Target, a fructosamine kinase from the Bacteroidota/Chlorobiota group: MPSDSRFQRLEPLTGTITRTRPIGGGDTSQAARIEASGGTFLAKWNAGPGGDSFEAEAEGLAALREAAHASGAELLVPEPLLAVNRAPEAEGLLLLPWIEPGDPTPGDWRRFGRALATLHRAEPPEAQTAGASGAYGWHADNWIGSKPQHNGWLNDWPTFFGERRLLAQAEVVRASGSVSGAGADAWQAEWDGPLARLVARLPEILPARPHPSVLHGDLWAGNALAASGGRFALIDPAVYVGDREADLAMTELFGSFAPAFYEGYREAWPLAPGYAARREVYNLFHRINHLTHGPGYAQGVAAVLAQFE

Starting design, a 64-residue minibinder: MKLEIYVRKSPFGKYGKEPIPSRLLEILLSFLKDAPFSDDDDERSFYLLDDDGEPPFFKVRRIR

Predicted starting complex, target first:
Amino acid sequence: MPSDSRFQRLEPLTGTITRTRPIGGGDTSQAARIEASGGTFLAKWNAGPGGDSFEAEAEGLAALREAAHASGAELLVPEPLLAVNRAPEAEGLLLLPWIEPGDPTPGDWRRFGRALATLHRAEPPEAQTAGASGAYGWHADNWIGSKPQHNGWLNDWPTFFGERRLLAQAEVVRASGSVSGAGADAWQAEWDGPLARLVARLPEILPARPHPSVLHGDLWAGNALAASGGRFALIDPAVYVGDREADLAMTELFGSFAPAFYEGYREAWPLAPGYAARREVYNLFHRINHLTHGPGYAQGVAAVLAQFE
Amino acid sequence: MKLEIYVRKSPFGKYGKEPIPSRLLEILLSFLKDAPFSDDDDERSFYLLDDDGEPPFFKVRRIR
Repeated sequence: MPSDSRFQRLEPLTGTITRTRPIGGGDTSQAARIEASGGTFLAKWNAGPGGDSFEAEAEGLAALREAAHASGAELLVPEPLLAVNRAPEAEGLLLLPWIEPGDPTPGDWRRFGRALATLHRAEPPEAQTAGASGAYGWHADNWIGSKPQHNGWLNDWPTFFGERRLLAQAEVVRASGSVSGAGADAWQAEWDGPLARLVARLPEILPARPHPSVLHGDLWAGNALAASGGRFALIDPAVYVGDREADLAMTELFGSFAPAFYEGYREAWPLAPGYAARREVYNLFHRINHLTHGPGYAQGVAAVLAQFE
Repeated sequence: MKLEIYVRKSPFGKYGKEPIPSRLLEILLSFLKDAPFSDDDDERSFYLLDDDGEPPFFKVRRIR
């Protein structure tokens, strides 16, 4: 297949490209599998509206890879080769090594659970928290999907989650116009009160100072790739330092991971009583974040808010 | 056009001026050729990993 000019620019990194194959499924970017003399790669590109995300994605992958390595966790994290955000006259580009998919056994899932617990239990690499003004957060805001994620450091976890996650994301979604196109007043009348009341209760629900863990930040089944060879690869992270239970909660939001995953995780690091309630609070962030994806997500938000009235 | 290139070893580090392998410089310049600086922004940033594990974060500034 003749190379697209966007792919020709990648050849100093890939070698001579011999085959390109489109990969379906992206909402905000396009992707292709690239076969070249230097190996097999995944290329992503984007144009149009949205925040600049590829440099942040590469930074997050690099940080997550560093934390996994430092902790000894048996996880794959692709090492990015190039990221450049779009500019007014240029598409953004991201180049990653290709990870061959595989079929995971229950043993592979159990090892993944243990590996994630190992990553979470480790102290964050010192370089990732250098200059931090608190225990929870990140050195810069980043993205979760196509939306901003606000990461200003705080020492109190319930305050961090209430302000940086729940209230901040509600404002991001409201300002986006997708939900507030049905009426900003409707949002305010229906959810602002209950959300504020839940946030005020977070010190009674969430731990004050959980272990600060490097989190994937967006850990649902689409972002955990079962790789050939029996390991799992973590992709598309929204990295920050927070409570490990936020990562675990998201594994259950859009259908659960395999039961062996949770067995392996709990074997390595058991959960404290009350996790089921905390899970619903943690996943409220993701439910709010998904309100722009269609009307079905509003019922989930309302149900969680009603649960904590 | 004159360019200044800064490098940092991690997202948490400071940018500094350091020697850059000519291969990486050629790659950076090839991207700038087709996608120059915007009208009111003299900087572009890149993540670019080299074969030897050199610092992957670059900032390129246009000198007017």

Everything said here about binding, structures and rankings alike, comes from computational prediction rather than measurement. The site centred on an exposed target strand, L81 to V84, which paired with the binder's second strand through backbone hydrogen bonds from binder Y47 and L49. The binder's helix laid I27 against target P12 and L13, and F31 against target R9, L82 and L93. In a binder loop, P11 met target E59 and F12 reached a patch around target W138.

The first variant, S38V, ranked worse than the starting design, which remained the current lead. The loop serine had no lasting contact with the target, whereas valine rested against target P88. That added nonpolar contact does not explain the decline.

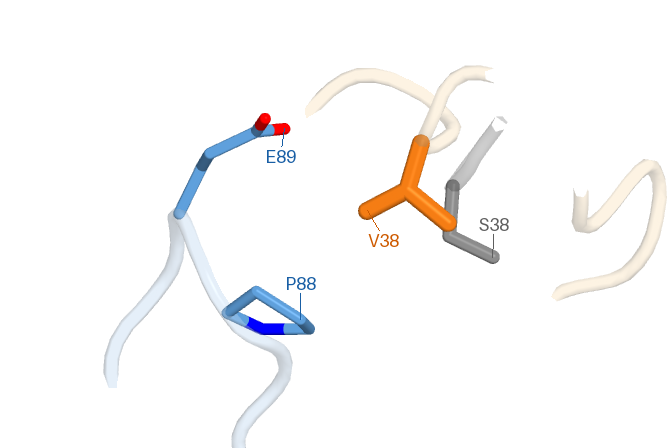
Binder S38V near target P88 and E89, with the old side chain in gray, the new one in orange and target residues in blue. These views use one predicted model apiece and draw its polar contacts as dashes; the text counts only contacts that most of the models share.

L48G, in the second strand, also ranked worse. Leucine had lain against target L13, and with glycine the binder could not be placed reliably. Glycine removes the hydrophobic side chain and loosens the backbone, either of which could have unsettled the pairing strand.

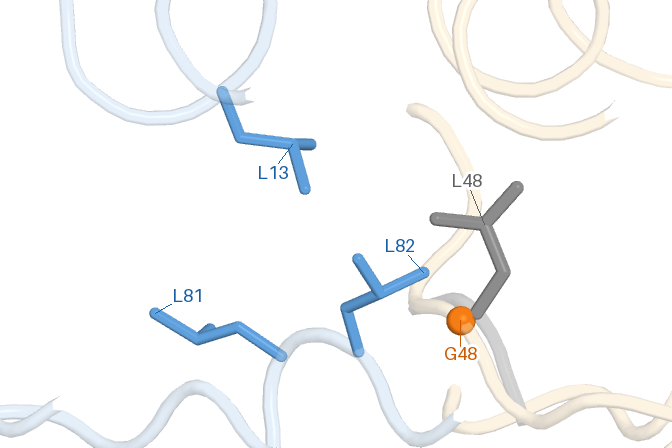
Binder L48G with target L13, L81 and L82.

Combining D34H in the helix with L48A ranked far worse. Binder D34 had only grazed target R9 and E89, and L48 had covered target L13; the variant had no dependable docked position. Alanine, like glycine, may be too small at position 48, but the effects of the two replacements could not be separated.

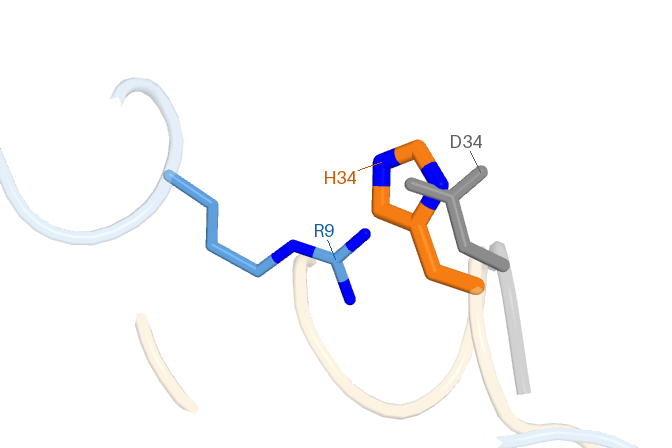
Binder D34H beside target R9.

The pair D34Y and K59F ranked worse than the current lead. Tyrosine leaned on target R9, while position 59, in the third strand, made no stable target contact as either residue. Hydrogen bonds from binder R23 and Y47 to the backbone of target P12 and P80, respectively, were lost. This may account for the decline, though neither replacement can be singled out.

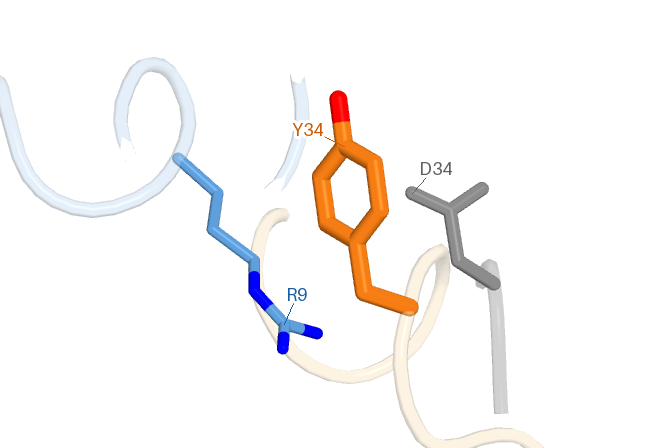
Binder D34Y beside target R9.

With L49W, in the second strand, the design ranked far worse. Leucine had sat against target E79 and L81 while its backbone paired with that of L81. Tryptophan left the binder's placement uncertain, suggesting that its large, rigid ring did not fit beside the paired strands.

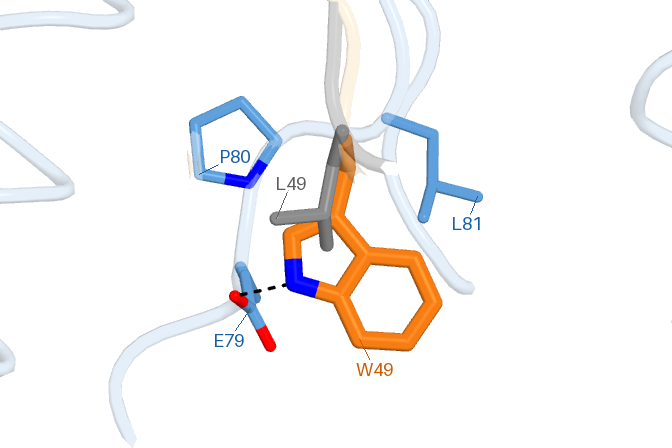
Binder L49W with target E79, P80 and L81.

D34Y together with D41N ranked far better and became the current lead. Where aspartate had only skimmed the target, tyrosine lay against target R9, A90 and L93 and hydrogen-bonded to the backbone of E91. Such a spot plausibly suits a ring that covers nonpolar surface and ends in a hydroxyl. Binder L49 also gained contact with target P80. Loop position 41 had no persistent contact before or after, although the different result with K59F suggests that the accompanying replacement mattered.

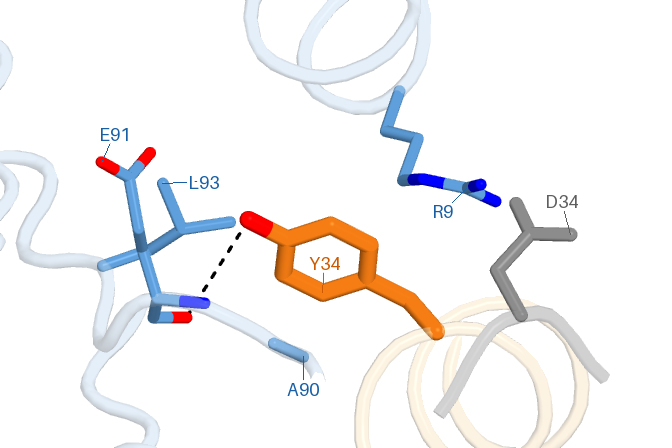
Binder D34Y with target R9, A90, E91 and L93.

The reversion Y34D, with N41 retained, ranked far worse. Aspartate formed a salt bridge with target R9 but gave up the ring's packing and the hydrogen bond to target E91, and binder L49 drew away from target P80. This isolated the tyrosine as a major contributor to the current lead, one for which a charge pair was no substitute.

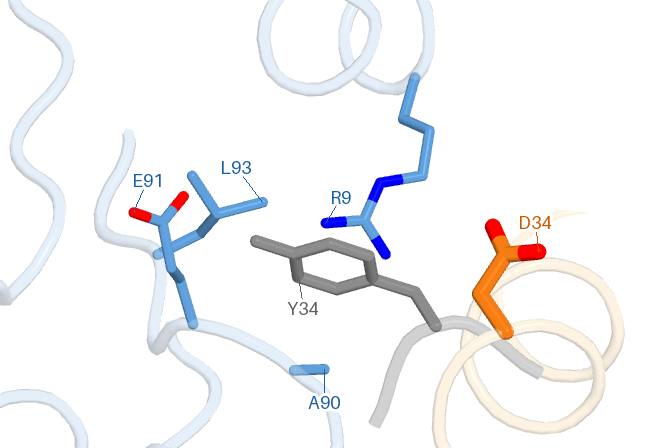
Binder Y34D with target R9, A90, E91 and L93.

L49M ranked better and was carried forward. Methionine kept the contacts with target E79 and L81 and the backbone pairing, but no longer touched target P80, and binder D52 came close to the likewise negative target E79. These contacts do not explain the gain; a flexible, unbranched side chain may simply have fitted the strand edge more easily.

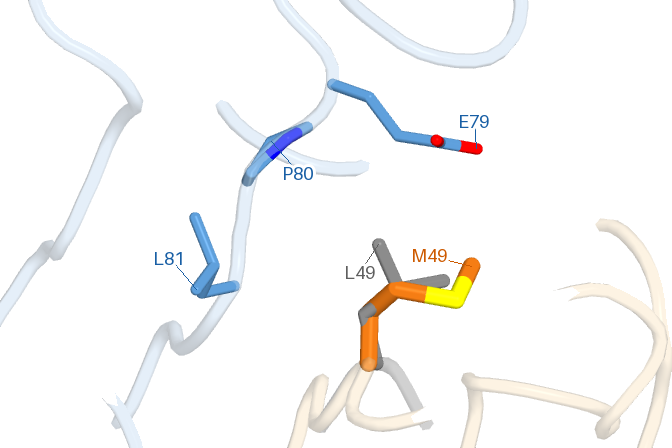
Binder L49M with target E79, P80 and L81.

The helix replacement S30L ranked far worse than the new current lead. Serine had made no consistent target contact, leucine reached target P12, and binder D52 moved away from target E79. Both changes look favorable and leave the outcome unexplained, although the extra bulk might have disturbed how the helix sat.

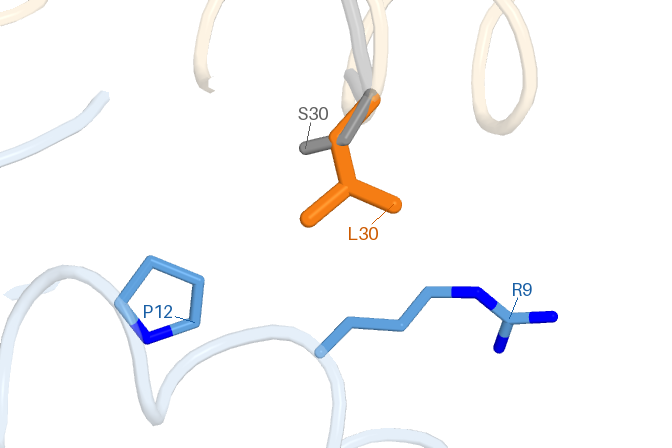
Binder S30L with target R9 and P12.

A far worse ranking also followed M49Y. Tyrosine preserved the contacts with target E79 and L81 and the backbone pairing, and binder D52 was no longer near target E79, so the contacts offer no clear cause. Taken with the tryptophan variant, the result suggests that position 49 accommodates aliphatic chains more readily than aromatic rings.

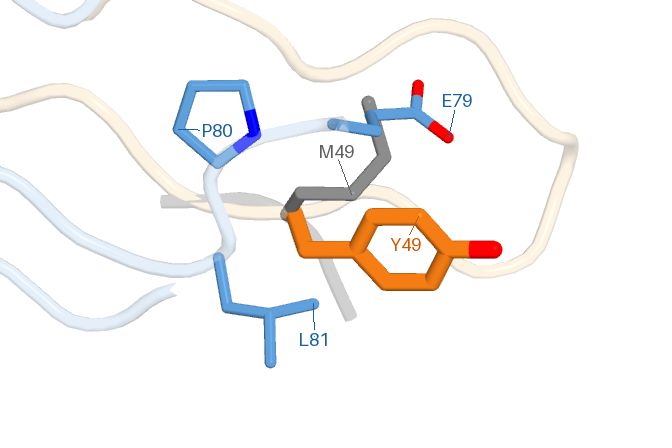
Binder M49Y with target E79, P80 and L81.

R44E, in the second strand, ranked far worse. Arginine had hydrogen-bonded to the backbone of target N85, and with glutamate no trustworthy arrangement of the complex emerged. A carboxylate cannot donate that bond, and it may also have been repelled by acidic target residues such as E55.

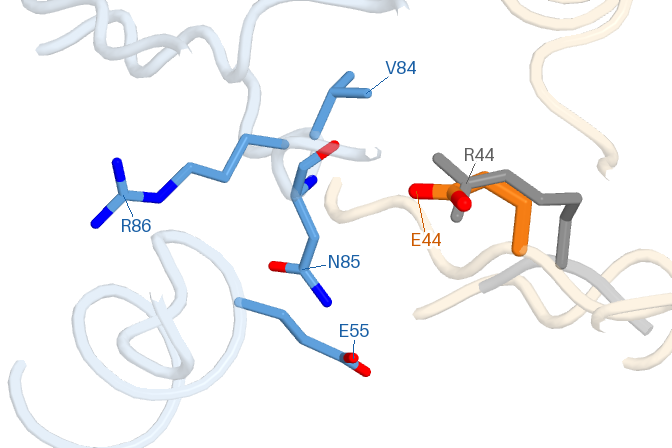
Binder R44E with target E55, V84, N85 and R86.

The Y34W variant ranked far worse as well. Tryptophan stayed against target R9 but lost target A90 and L93 and the hydrogen bond to E91. Elsewhere, binder S38 met target P88 and binder D52 left target E79. Aromatic character alone was apparently insufficient without tyrosine's shape and hydroxyl.

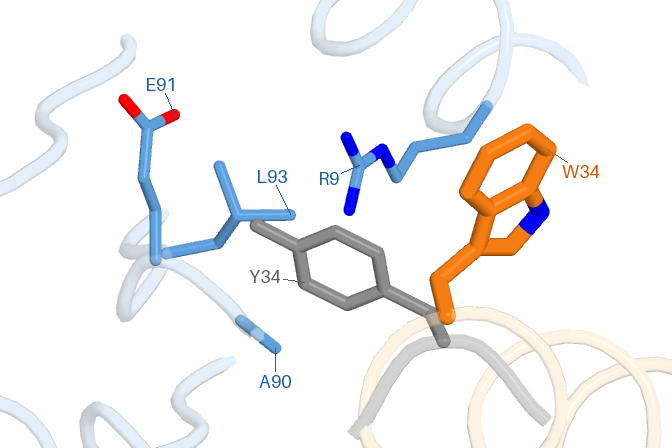
Binder Y34W with target R9, A90, E91 and L93.

P56W, in the third strand, ranked better and joined the current lead. Neither proline nor tryptophan held a contact with the target, but binder Y34 gained packing against target E91, and binder L48 against target L82. The benefit was probably indirect: proline lacks a backbone amide hydrogen and fits poorly in many strands, so replacing it may have steadied the binder's sheet.

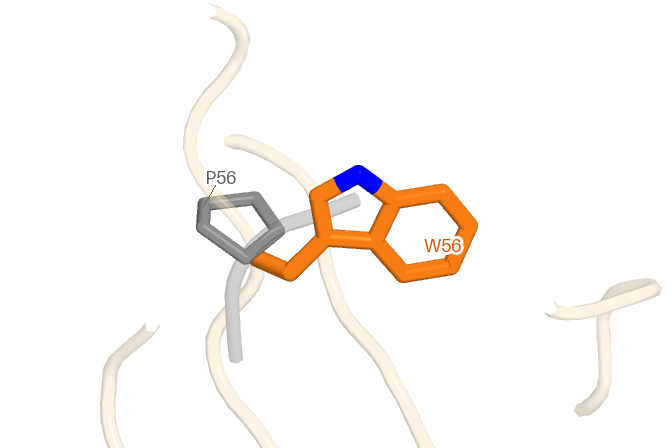
Binder P56W, with no target residue near enough to be drawn.

S45Y ranked about level with the current lead and was not retained. This second-strand serine had hydrogen-bonded to target E55, whereas tyrosine only brushed target E55 and V84, and binder Y34 lost its packing against target E91. The serine's hydrogen bond therefore appeared dispensable.

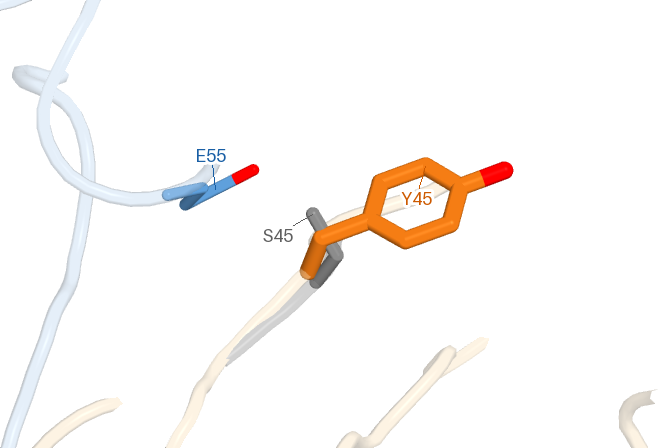
Binder S45Y beside target E55.

Y34D, now made in the presence of M49 and W56, ranked worse. Aspartate touched target R9 and formed a salt bridge with it, but abandoned target A90, E91 and L93. Binder F31 picked up the contact with L93, evidently without making up for the missing tyrosine.

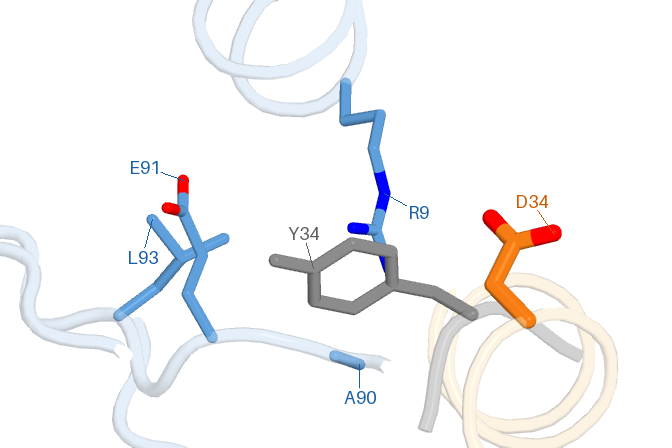
Binder Y34D with target R9, A90, E91 and L93.

With R44M the ranking was far worse. Methionine lost the hydrogen bond to target N85 and found no stable contact of its own, while binder Y34 lost its hold on target A90 and E91, hydrogen bond included. Since a neutral residue fared badly too, repulsion alone was unlikely to explain the glutamate result. Arginine may help position the target loop that Y34 also engages.

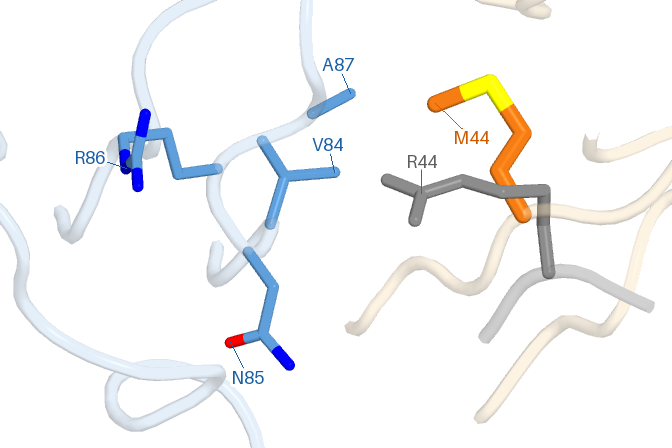
Binder R44M with target V84, N85, R86 and A87.

Y34S ranked far worse. Serine hydrogen-bonded to target R9 but did not reach target A90, E91 or L93, and binder F31 again took up L93. A hydroxyl seemed to be of little use here without the ring that carries it out to the target loop.

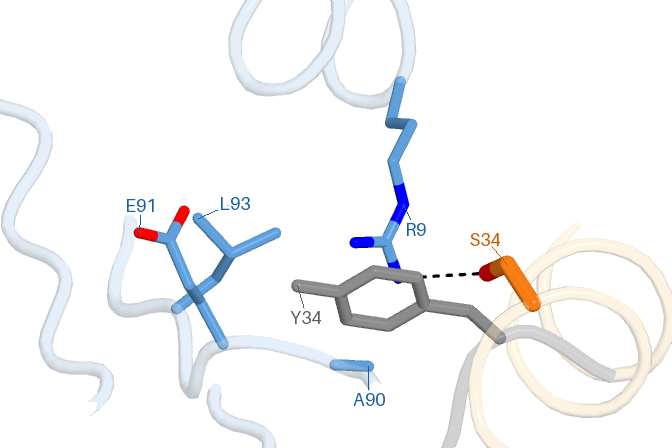
Binder Y34S with target R9, A90, E91 and L93.

The best design overall carried D34Y, D41N, L49M and P56W. It ranked far better than the starting design, and its interface was predicted with confidence.

Final sequence: MKLEIYVRKSPFGKYGKEPIPSRLLEILLSFLKYAPFSDDNDERSFYLMDDDGEPWFFKVRRIR

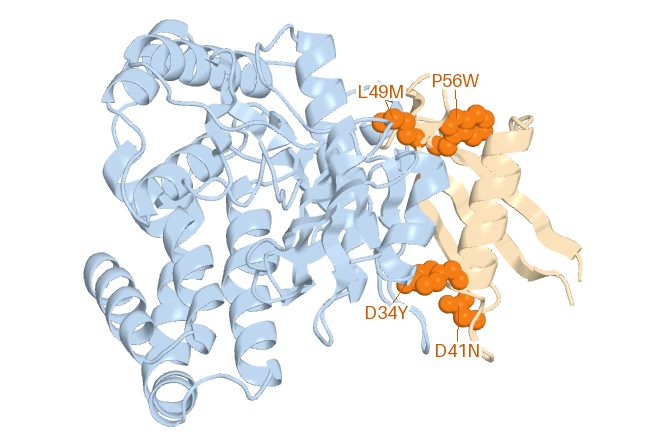
The final complex, with the target in pale blue, the binder in pale orange and the side chains that differ from the start as orange spheres.

Against this target, the predictions favored a binder strand that paired with target L81 and A83 through binder positions 49 and 47, with Y47 also covering target A58 and P80 to A83. Along that strand they favored arginine at 44 for the backbone of target N85, leucine at 48 for target L13 and L82, and methionine ahead of leucine at 49. In the helix, they preferred tyrosine at 34, lying across target R9, A90 and L93 and bonding to the backbone of E91. Away from the interface, tryptophan was preferred to proline at 56, while the value of N41 remained unresolved.

Other binder residues supported the modelled interface but were never varied. R8 formed a salt bridge with target E59, and S10 and R23 hydrogen-bonded to target E66 and the P12 backbone, respectively. Binder P11, F12, I27, F31, F46 and F57 supplied nonpolar packing.

The predictions disfavored glutamate or methionine at binder position 44, glycine and possibly alanine at 48, large aromatic rings at 49, and aspartate, serine or tryptophan at 34. They also disfavored leucine at 30 and valine at 38, even though each added a hydrophobic contact with the target.